# Substitutions in a minibinder against a SnoaL-like protein

The target is a SnoaL-like domain-containing protein from Pseudomonadota.

Target sequence: MSEDNLPSPLRALKDRIEIQDVICAVTLHSDLDEPEAALALYKPGAVIDYSAVSGPESANIPVEDHRKNLAAFLPGFDKRQHQTTNFEIRVNGDEAVSRAQVRAIHTLDGEVWLVHGTYHHRLARTEQGWRITYQRADMLHQEGAHLPAVARQRVSDRAAA

Starting binder sequence: MDDEEYEGLSDEEKEKYLKQNIKKYAKKLVKKQEELKKAVKKLEKNGSPKSRFKVRKALKKVKDQSDVLSYAIRKYDKFKKERE

Modelled complex:
Amino acid sequence: MSEDNLPSPLRALKDRIEIQDVICAVTLHSDLDEPEAALALYKPGAVIDYSAVSGPESANIPVEDHRKNLAAFLPGFDKRQHQTTNFEIRVNGDEAVSRAQVRAIHTLDGEVWLVHGTYHHRLARTEQGWRITYQRADMLHQEGAHLPAVARQRVSDRAAA
Amino acid sequence: MDDEEYEGLSDEEKEKYLKQNIKKYAKKLVKKQEELKKAVKKLEKNGSPKSRFKVRKALKKVKDQSDVLSYAIRKYDKFKKERE
Repeated sequence: MSEDNLPSPLRALKDRIEIQDVICAVTLHSDLDEPEAALALYKPGAVIDYSAVSGPESANIPVEDHRKNLAAFLPGFDKRQHQTTNFEIRVNGDEAVSRAQVRAIHTLDGEVWLVHGTYHHRLARTEQGWRITYQRADMLHQEGAHLPAVARQRVSDRAAA
Repeated sequence: MDDEEYEGLSDEEKEKYLKQNIKKYAKKLVKKQEELKKAVKKLEKNGSPKSRFKVRKALKKVKDQSDVLSYAIRKYDKFKKERE
């Protein structure tokens, strides 16, 4: 049975599964140092609001700029892991919205930058599947907030070598 | 210097590198503090939203540089304690 001919309940289930897979794959690829694979899950022109995590200059920027910002500090951590749970997904035709909870752990020389937050996404159905068009990360709790600056300095020091 | 290059240094070379980092980051912090002082003076003359945003940016840069310096000092202190 082709995707276009799935009964309505099965199509809704398939859409929910694919949307969760896309959202989770972005952070999985990022955690595994696969930034181009993570970028591929966004639609060109997608808008990112990471101001709660990275400060006001990170509010509503193009995803390509967001990727450059991440490259400036994420590699400075020794290990990274995101876990996204408690999805709320609503599909309306070829568009979807999602809310979820995220926990992200980053280690640096035995210290931990821990972030608890909420993800908000908008997605669109494309020929390649569902793709993110908007992403916001809100902050609920943070520990080790000094570590992103240290990680950024580590990346800078490696480039200058 | 990357982590592998650092780990390959002698203890004397490691100590010199760590002290040099502290000096470098302390100089950067002073520079960021001067930039904050300039932004605050501009805000006092002109209380525009743009001036307030510039003060917030400069303050964040001071806080970030302070975190980098503090980390460098702690890394040096740990290095010395492990060799006592």

All structures and outcomes here are computed predictions, not measurements.

## Lys57 to Glu

Lys57, on the binder's third helix, lies against the target's Glu57 and forms a salt bridge with it. When introduced into this binder, Lys57 to Glu has essentially no effect on predicted binding.

Two negative charges now sit close together, while the binder's Met1 gains a backbone hydrogen bond to the target's Asp157. The salt bridge may be worth little, or the new bond may offset its loss. The starting design remains the incumbent, the best design so far.

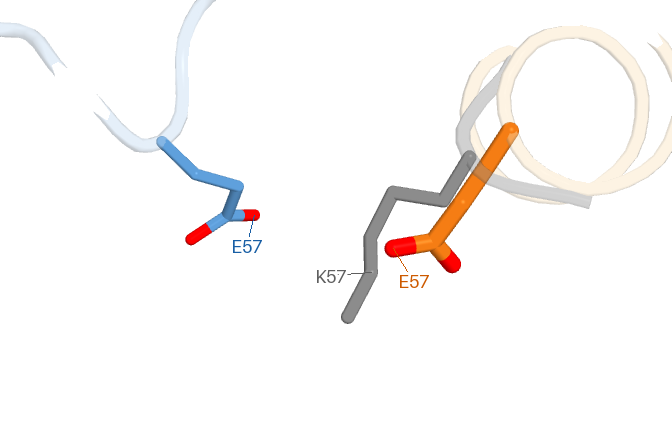
Lys57 to Glu beside the target's Glu57, with the old side chain gray, the new one orange and the target blue. Only one of the repeated predictions is pictured each time, with dashes for its possible hydrogen bonds; only those that persist from model to model count as bonds in the text.

## Glu15 to Asp and Gln33 to Gly

Both residues belong to the binder's second helix, and neither keeps a lasting contact with the target. Against the incumbent, this variant is predicted to bind more weakly.

The replacements also stay clear of the target, so contacts do not explain the loss. Aspartate and especially glycine are poorer helix formers and may destabilize the fold. Both substitutions are dropped.

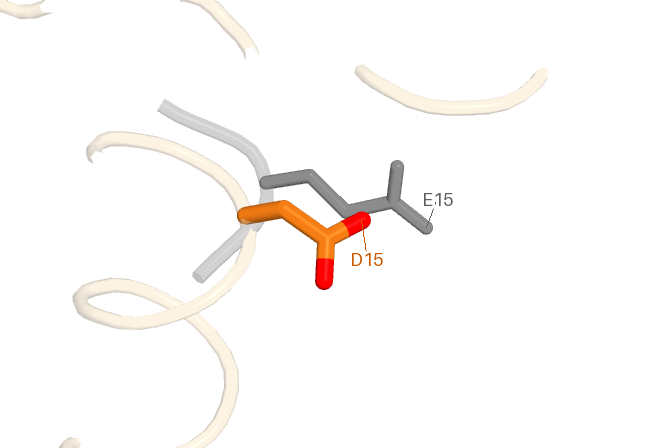
Glu15 to Asp, with no target residue near enough to draw.

## Val68 to Ser

Val68, on the binder's third helix, nestles against Ala149 and Gln153 on a target helix. Here the prediction is that binding is sharply down.

The variant cannot be placed reliably on the target. Serine is smaller and polar, so it probably fails to cover the surface that valine's methyl groups bury. Val68 stays.

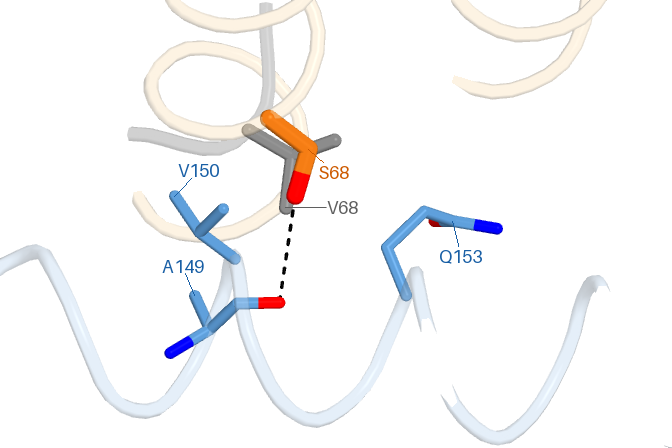
Val68 to Ser near the target's Ala149, Val150 and Gln153.

## Asp2 to Thr and Lys24 to Arg

The binder's Asp2, in its N-terminal loop, grazes the target's Arg158. Lys24, on the second helix, makes a salt bridge with the target's Asp157. In terms of predicted binding, this pair is an improvement over the incumbent.

Thr2 brushes Arg158 and Ala161, and Arg24 keeps the salt bridge. The binder's Met1 gains a backbone hydrogen bond to Asp157, and its Asp3 no longer sits near the like-charged Asp78 of the target. Arginine's broad guanidinium group may suit the carboxylate, but neither substitution can be credited alone. Both enter the new incumbent.

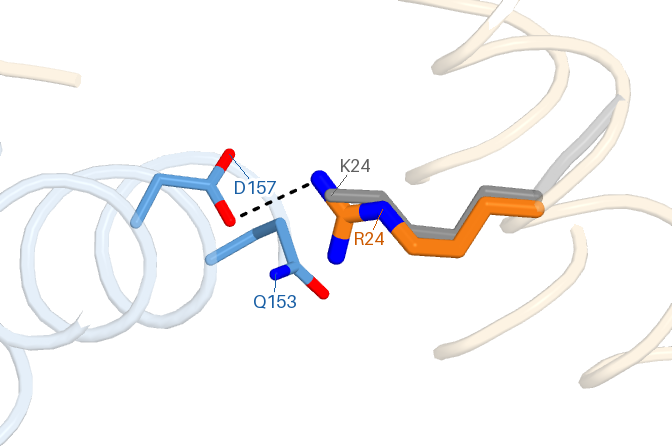
Lys24 to Arg near the target's Gln153 and Asp157.

## Val68 to Ser and Lys75 to His

On the binder's third helix, Val68 rests against the target's Ala149 and Gln153, while Lys75 only skims its Asp109. Predicted affinity is greatly diminished versus the incumbent.

Again no dependable complex emerges. Ser68 alone was enough to cause that earlier, so this variant says little about His75. Neither is kept.

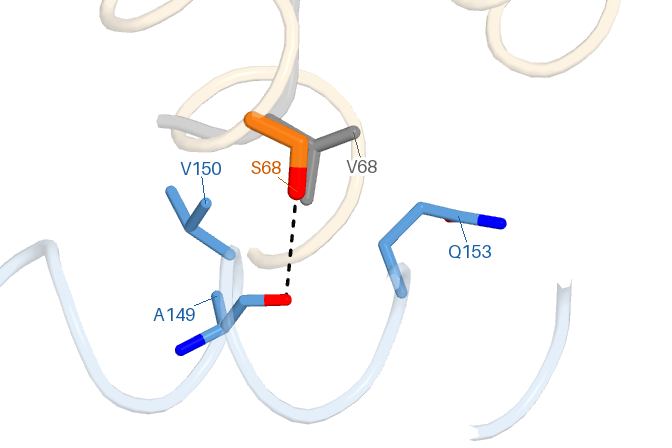
Val68 to Ser with the target's Ala149, Val150 and Gln153.

## Asp64 to Val

The binder's Asp64 lies one helical turn from Val68 and also meets the target's Ala149. Introducing valine here severely impairs predicted binding.

The binder's placement becomes uncertain. A nonpolar residue might seem a natural neighbor for alanine, but this site may need aspartate's charge or shape, and valine branches close to the backbone. Asp64 stays.

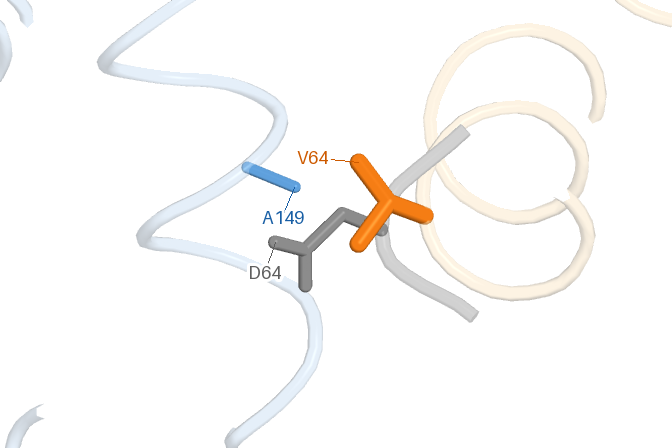
Asp64 to Val beside the target's Ala149.

## Tyr25 to Met and Arg74 to Lys

Tyr25, on the binder's second helix, leans on the target's Gln153 and hydrogen-bonds to its Asp157. Arg74, on the third helix, forms a salt bridge with the target's Glu111. Compared with the incumbent, the variant is expected to bind less tightly.

Met25 still meets Gln153 but has no hydroxyl to offer Asp157. Lys74 makes only glancing contact with Glu111 and His146. Either weakened polar link could account for the decline, and the pair is dropped.

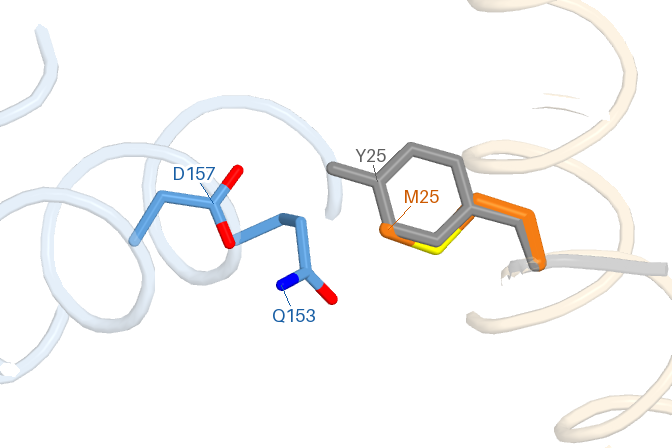
Tyr25 to Met near the target's Gln153 and Asp157.

## Arg24 to Tyr and Asp64 to Met

The binder's Arg24 pairs with the target's Asp157, and Asp64 sits against its Ala149. The computed call for this pair is that binding is far down.

Tyr24 loses hold of the target, while Met64 still reaches Ala149. Elsewhere, the binder's Met1 loses its bond to Asp157, Phe53 leaves Pro56, and Asp3 gives up a salt bridge with Arg158 and nears Asp78. The binder's Lys60 gains a hydrogen bond to the Ser54 backbone and a salt bridge with the target's Glu57. These scattered changes suggest a shifted binder, with blame hard to divide. The incumbent stands.

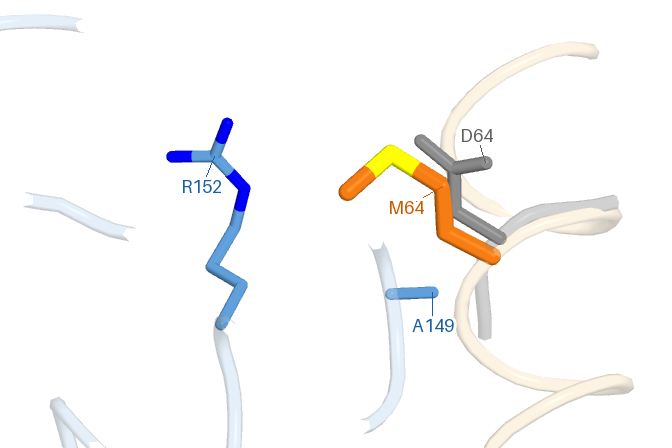
Asp64 to Met near the target's Ala149 and Arg152.

## Tyr17 to His and Asp64 to Met

Tyr17, on the binder's second helix, just reaches the target's Asp157, while Asp64 adjoins its Ala149. For predicted binding, this variant is a large step backward.

His17 makes no persistent contact, and Met64 stays against Ala149. Once more Lys60 engages the target's Ser54 and Glu57, and Met1 loses its bond. Both Met64 variants fare badly, as Val64 did, which suggests that nonpolar side chains cannot stand in for this aspartate. Neither substitution is kept.

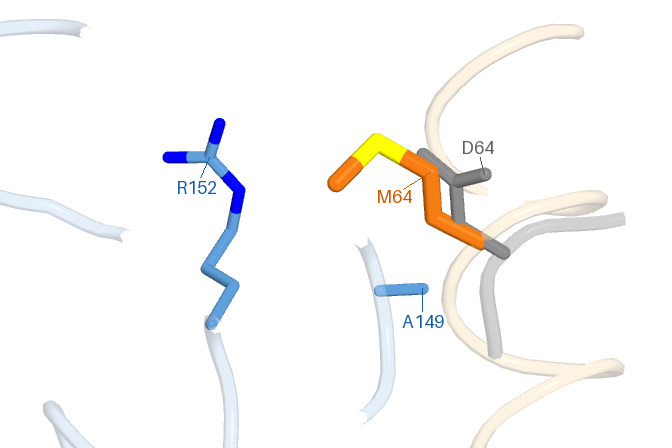
Asp64 to Met with the target's Ala149 and Arg152.

## Phe53 to Ile and Tyr71 to His

The binder's Phe53 covers Pro56 and Glu57 in a target loop. Farther along the third helix, Tyr71 contacts the target's Leu108, Asp109 and Val150 and hydrogen-bonds to Asp109. Modelled affinity falls far below the incumbent's.

No trustworthy binding arrangement is found. Isoleucine lacks the flat ring that suits proline, and histidine is shorter and more polar than tyrosine. Either could be responsible, and both are discarded.

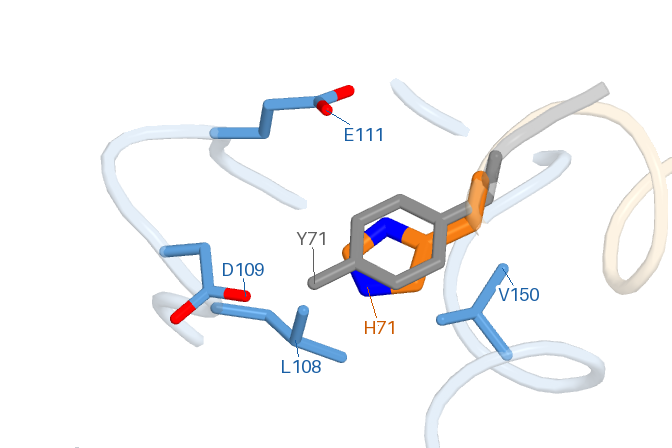
Tyr71 to His, overlaid on the earlier design's pose, near the target's Leu108, Asp109, Glu111 and Val150.

## Lys37 to Gln and Arg74 to Lys

Lys37, on the binder's second helix, has no regular partner on the target, whereas Arg74 pairs with the target's Glu111. Together, these substitutions improve predicted binding.

Gln37 stays off the interface, Lys74 keeps the salt bridge, and the binder's Lys60 settles against the target's Gly55. The contacts do not show which substitution helps. Lysine can evidently serve at 74 in this setting, which casts more suspicion on Met25 in the earlier pairing. This variant becomes the incumbent.

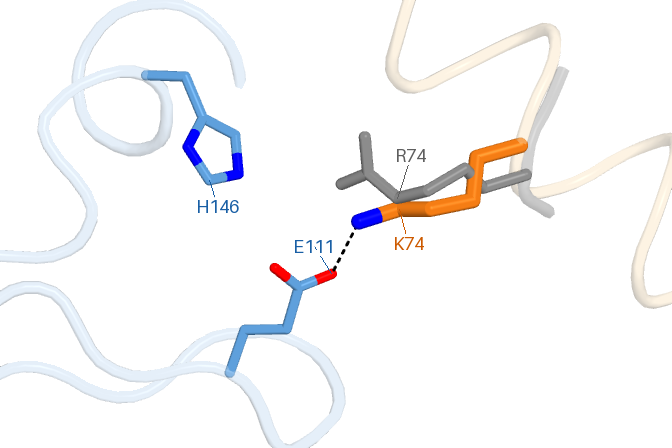
Arg74 to Lys near the target's Glu111 and His146.

## Asp67 to Asn and Tyr71 to Leu

On the binder's third helix, Asp67 lies against the target's His146. Tyr71 covers the target's Leu108 and Val150 and hydrogen-bonds to its Asp109. Set against the incumbent, the variant is predicted to bind much more weakly.

Its position on the target is unresolved. Asparagine removes a charge beside the histidine, and leucine removes both ring and hydroxyl. Both variants lacking Tyr71 lose heavily, hinting that it is an anchor, though each carries another substitution. The incumbent is unchanged.

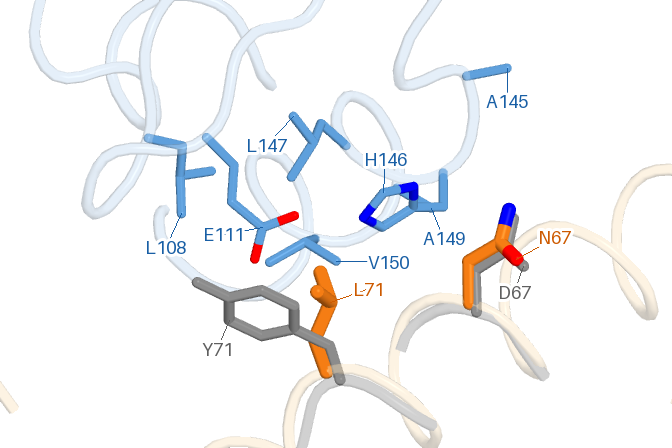
Tyr71 to Leu and Asp67 to Asn, overlaid on the earlier design's pose, near target residues including Leu108, His146 and Val150.

## Lys57 to Val

The binder's Lys57 still runs alongside the target's Glu57 and forms a salt bridge with it. The prediction for valine is that binding is up.

Val57 gives up the salt bridge but fits against both Pro56 and Glu57. A compact nonpolar group probably gains more from covering this loop than lysine gains from pairing charges, consistent with the harmless charge reversal earlier. Val57 joins the incumbent.

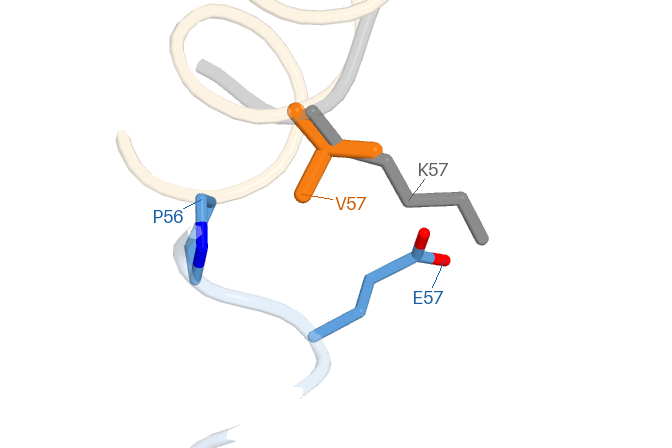
Lys57 to Val beside the target's Pro56 and Glu57.

## Lys28 to Arg and Val57 to Ile

Lys28, on the binder's second helix, lightly touches the target's Gln153, and Val57 sits against its Pro56 and Glu57. In predicted binding, this pair is a step back from the incumbent.

Arg28 gains a hydrogen bond to Gln153, and Ile57 keeps valine's partners, so the contacts do not explain the decline. Either larger side chain may fit less comfortably. Both are dropped.

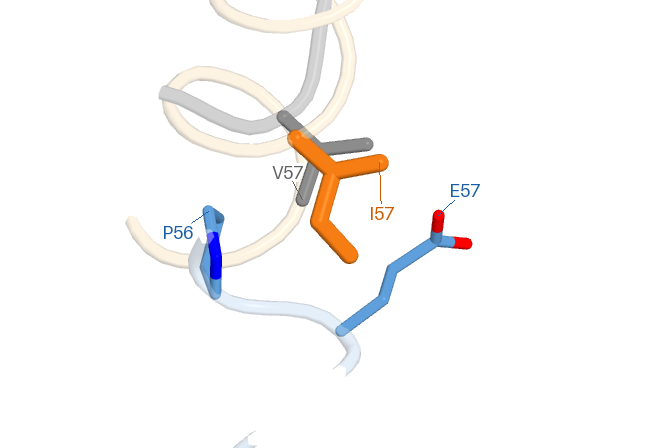
Val57 to Ile beside the target's Pro56 and Glu57.

## Val57 to Gln

The binder's Val57 is in contact with the target's Pro56 and Glu57. With glutamine in its place, expected affinity is greatly reduced.

Gln57 leaves Pro56 and scarcely meets Glu57. The binder's Lys60 also loses Gly55, although Tyr71 adds contact with Asp109. Like lysine and glutamate, this flexible polar side chain seems unable to cover the proline. Val57 stays.

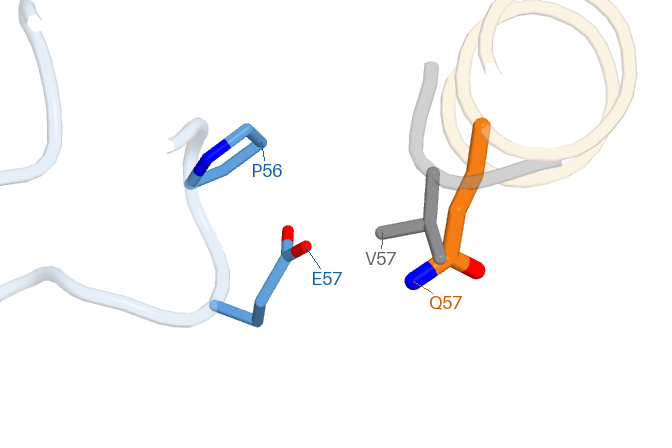
Val57 to Gln beside the target's Pro56 and Glu57.

## Arg24 to Ala and Lys60 to Thr

The binder's Arg24 forms a salt bridge with the target's Asp157, and Lys60, on the third helix, rests on its Gly55. Introduced together, these substitutions impair predicted binding.

Ala24 no longer reaches the target, Thr60 contacts Pro56 instead of Gly55, and the binder's Asp64 gains a salt bridge with the target's Arg152. Losing the positive charge at 24 is a plausible cause, as with Tyr24, but Thr60 may contribute. Neither is kept.

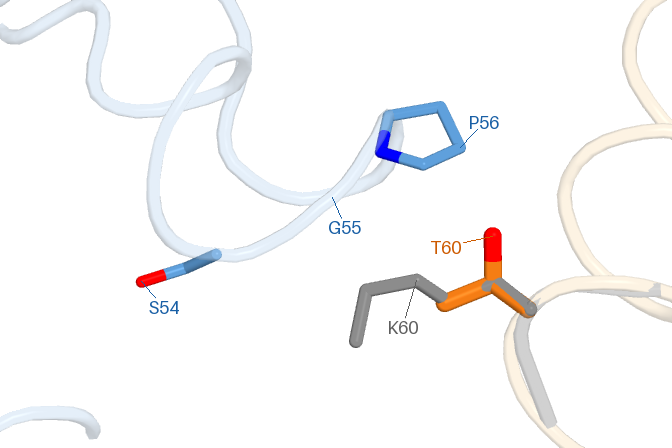
Lys60 to Thr near the target's Ser54, Gly55 and Pro56.

## Lys28 to Glu

The binder's Lys28 makes only a fleeting contact with the target's Gln153. The variant and the incumbent are predicted to bind about equally.

Glu28 loses even that contact, suggesting that the lysine contributes little. The incumbent keeps Lys28.

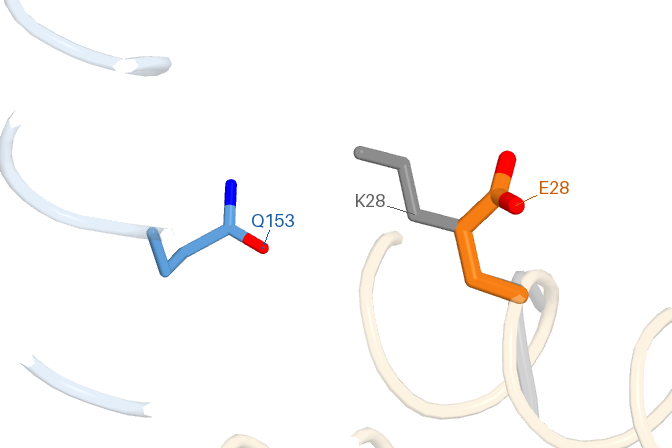
Lys28 to Glu near the target's Gln153.

## The best design

The best design carries Asp2 to Thr, Lys24 to Arg, Lys37 to Gln, Lys57 to Val and Arg74 to Lys. Its interface is confidently modelled, and it is predicted to bind far better than the starting design.

Final binder sequence: MTDEEYEGLSDEEKEKYLKQNIKRYAKKLVKKQEELQKAVKKLEKNGSPKSRFKVRVALKKVKDQSDVLSYAIKKYDKFKKERE

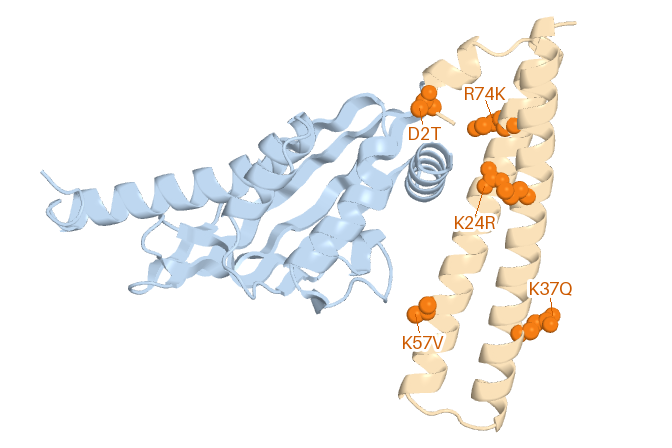
The final complex, with the target pale blue, the binder pale orange and the side chains that differ from the start as orange spheres.

## What this target wants from a binder

The predictions favor a third helix that keeps Asp64 and Val68 against the target's Ala149, with Val68 also meeting Gln153. Single substitutions make this case most firmly, so avoid serine at 68 and valine at 64; methionine at 64 also looks unfavorable. At binder position 57 they favor compact, nonpolar valine against the target's Pro56 and Glu57 over longer polar side chains, even one that makes a salt bridge.

Paired substitutions give less certain support for keeping Phe53 on the target's Pro56, Asp67 against His146, and Tyr71 spanning Leu108, Val150 and Asp109. Around this center, the favored designs answer the target's acidic residues with a positive charge at 24 and the Tyr25 hydroxyl for Asp157, and lysine or arginine at 74 for Glu111.

Binder position 28 tolerates a charge reversal, but even away from the interface, poor helix formers such as glycine may be best avoided.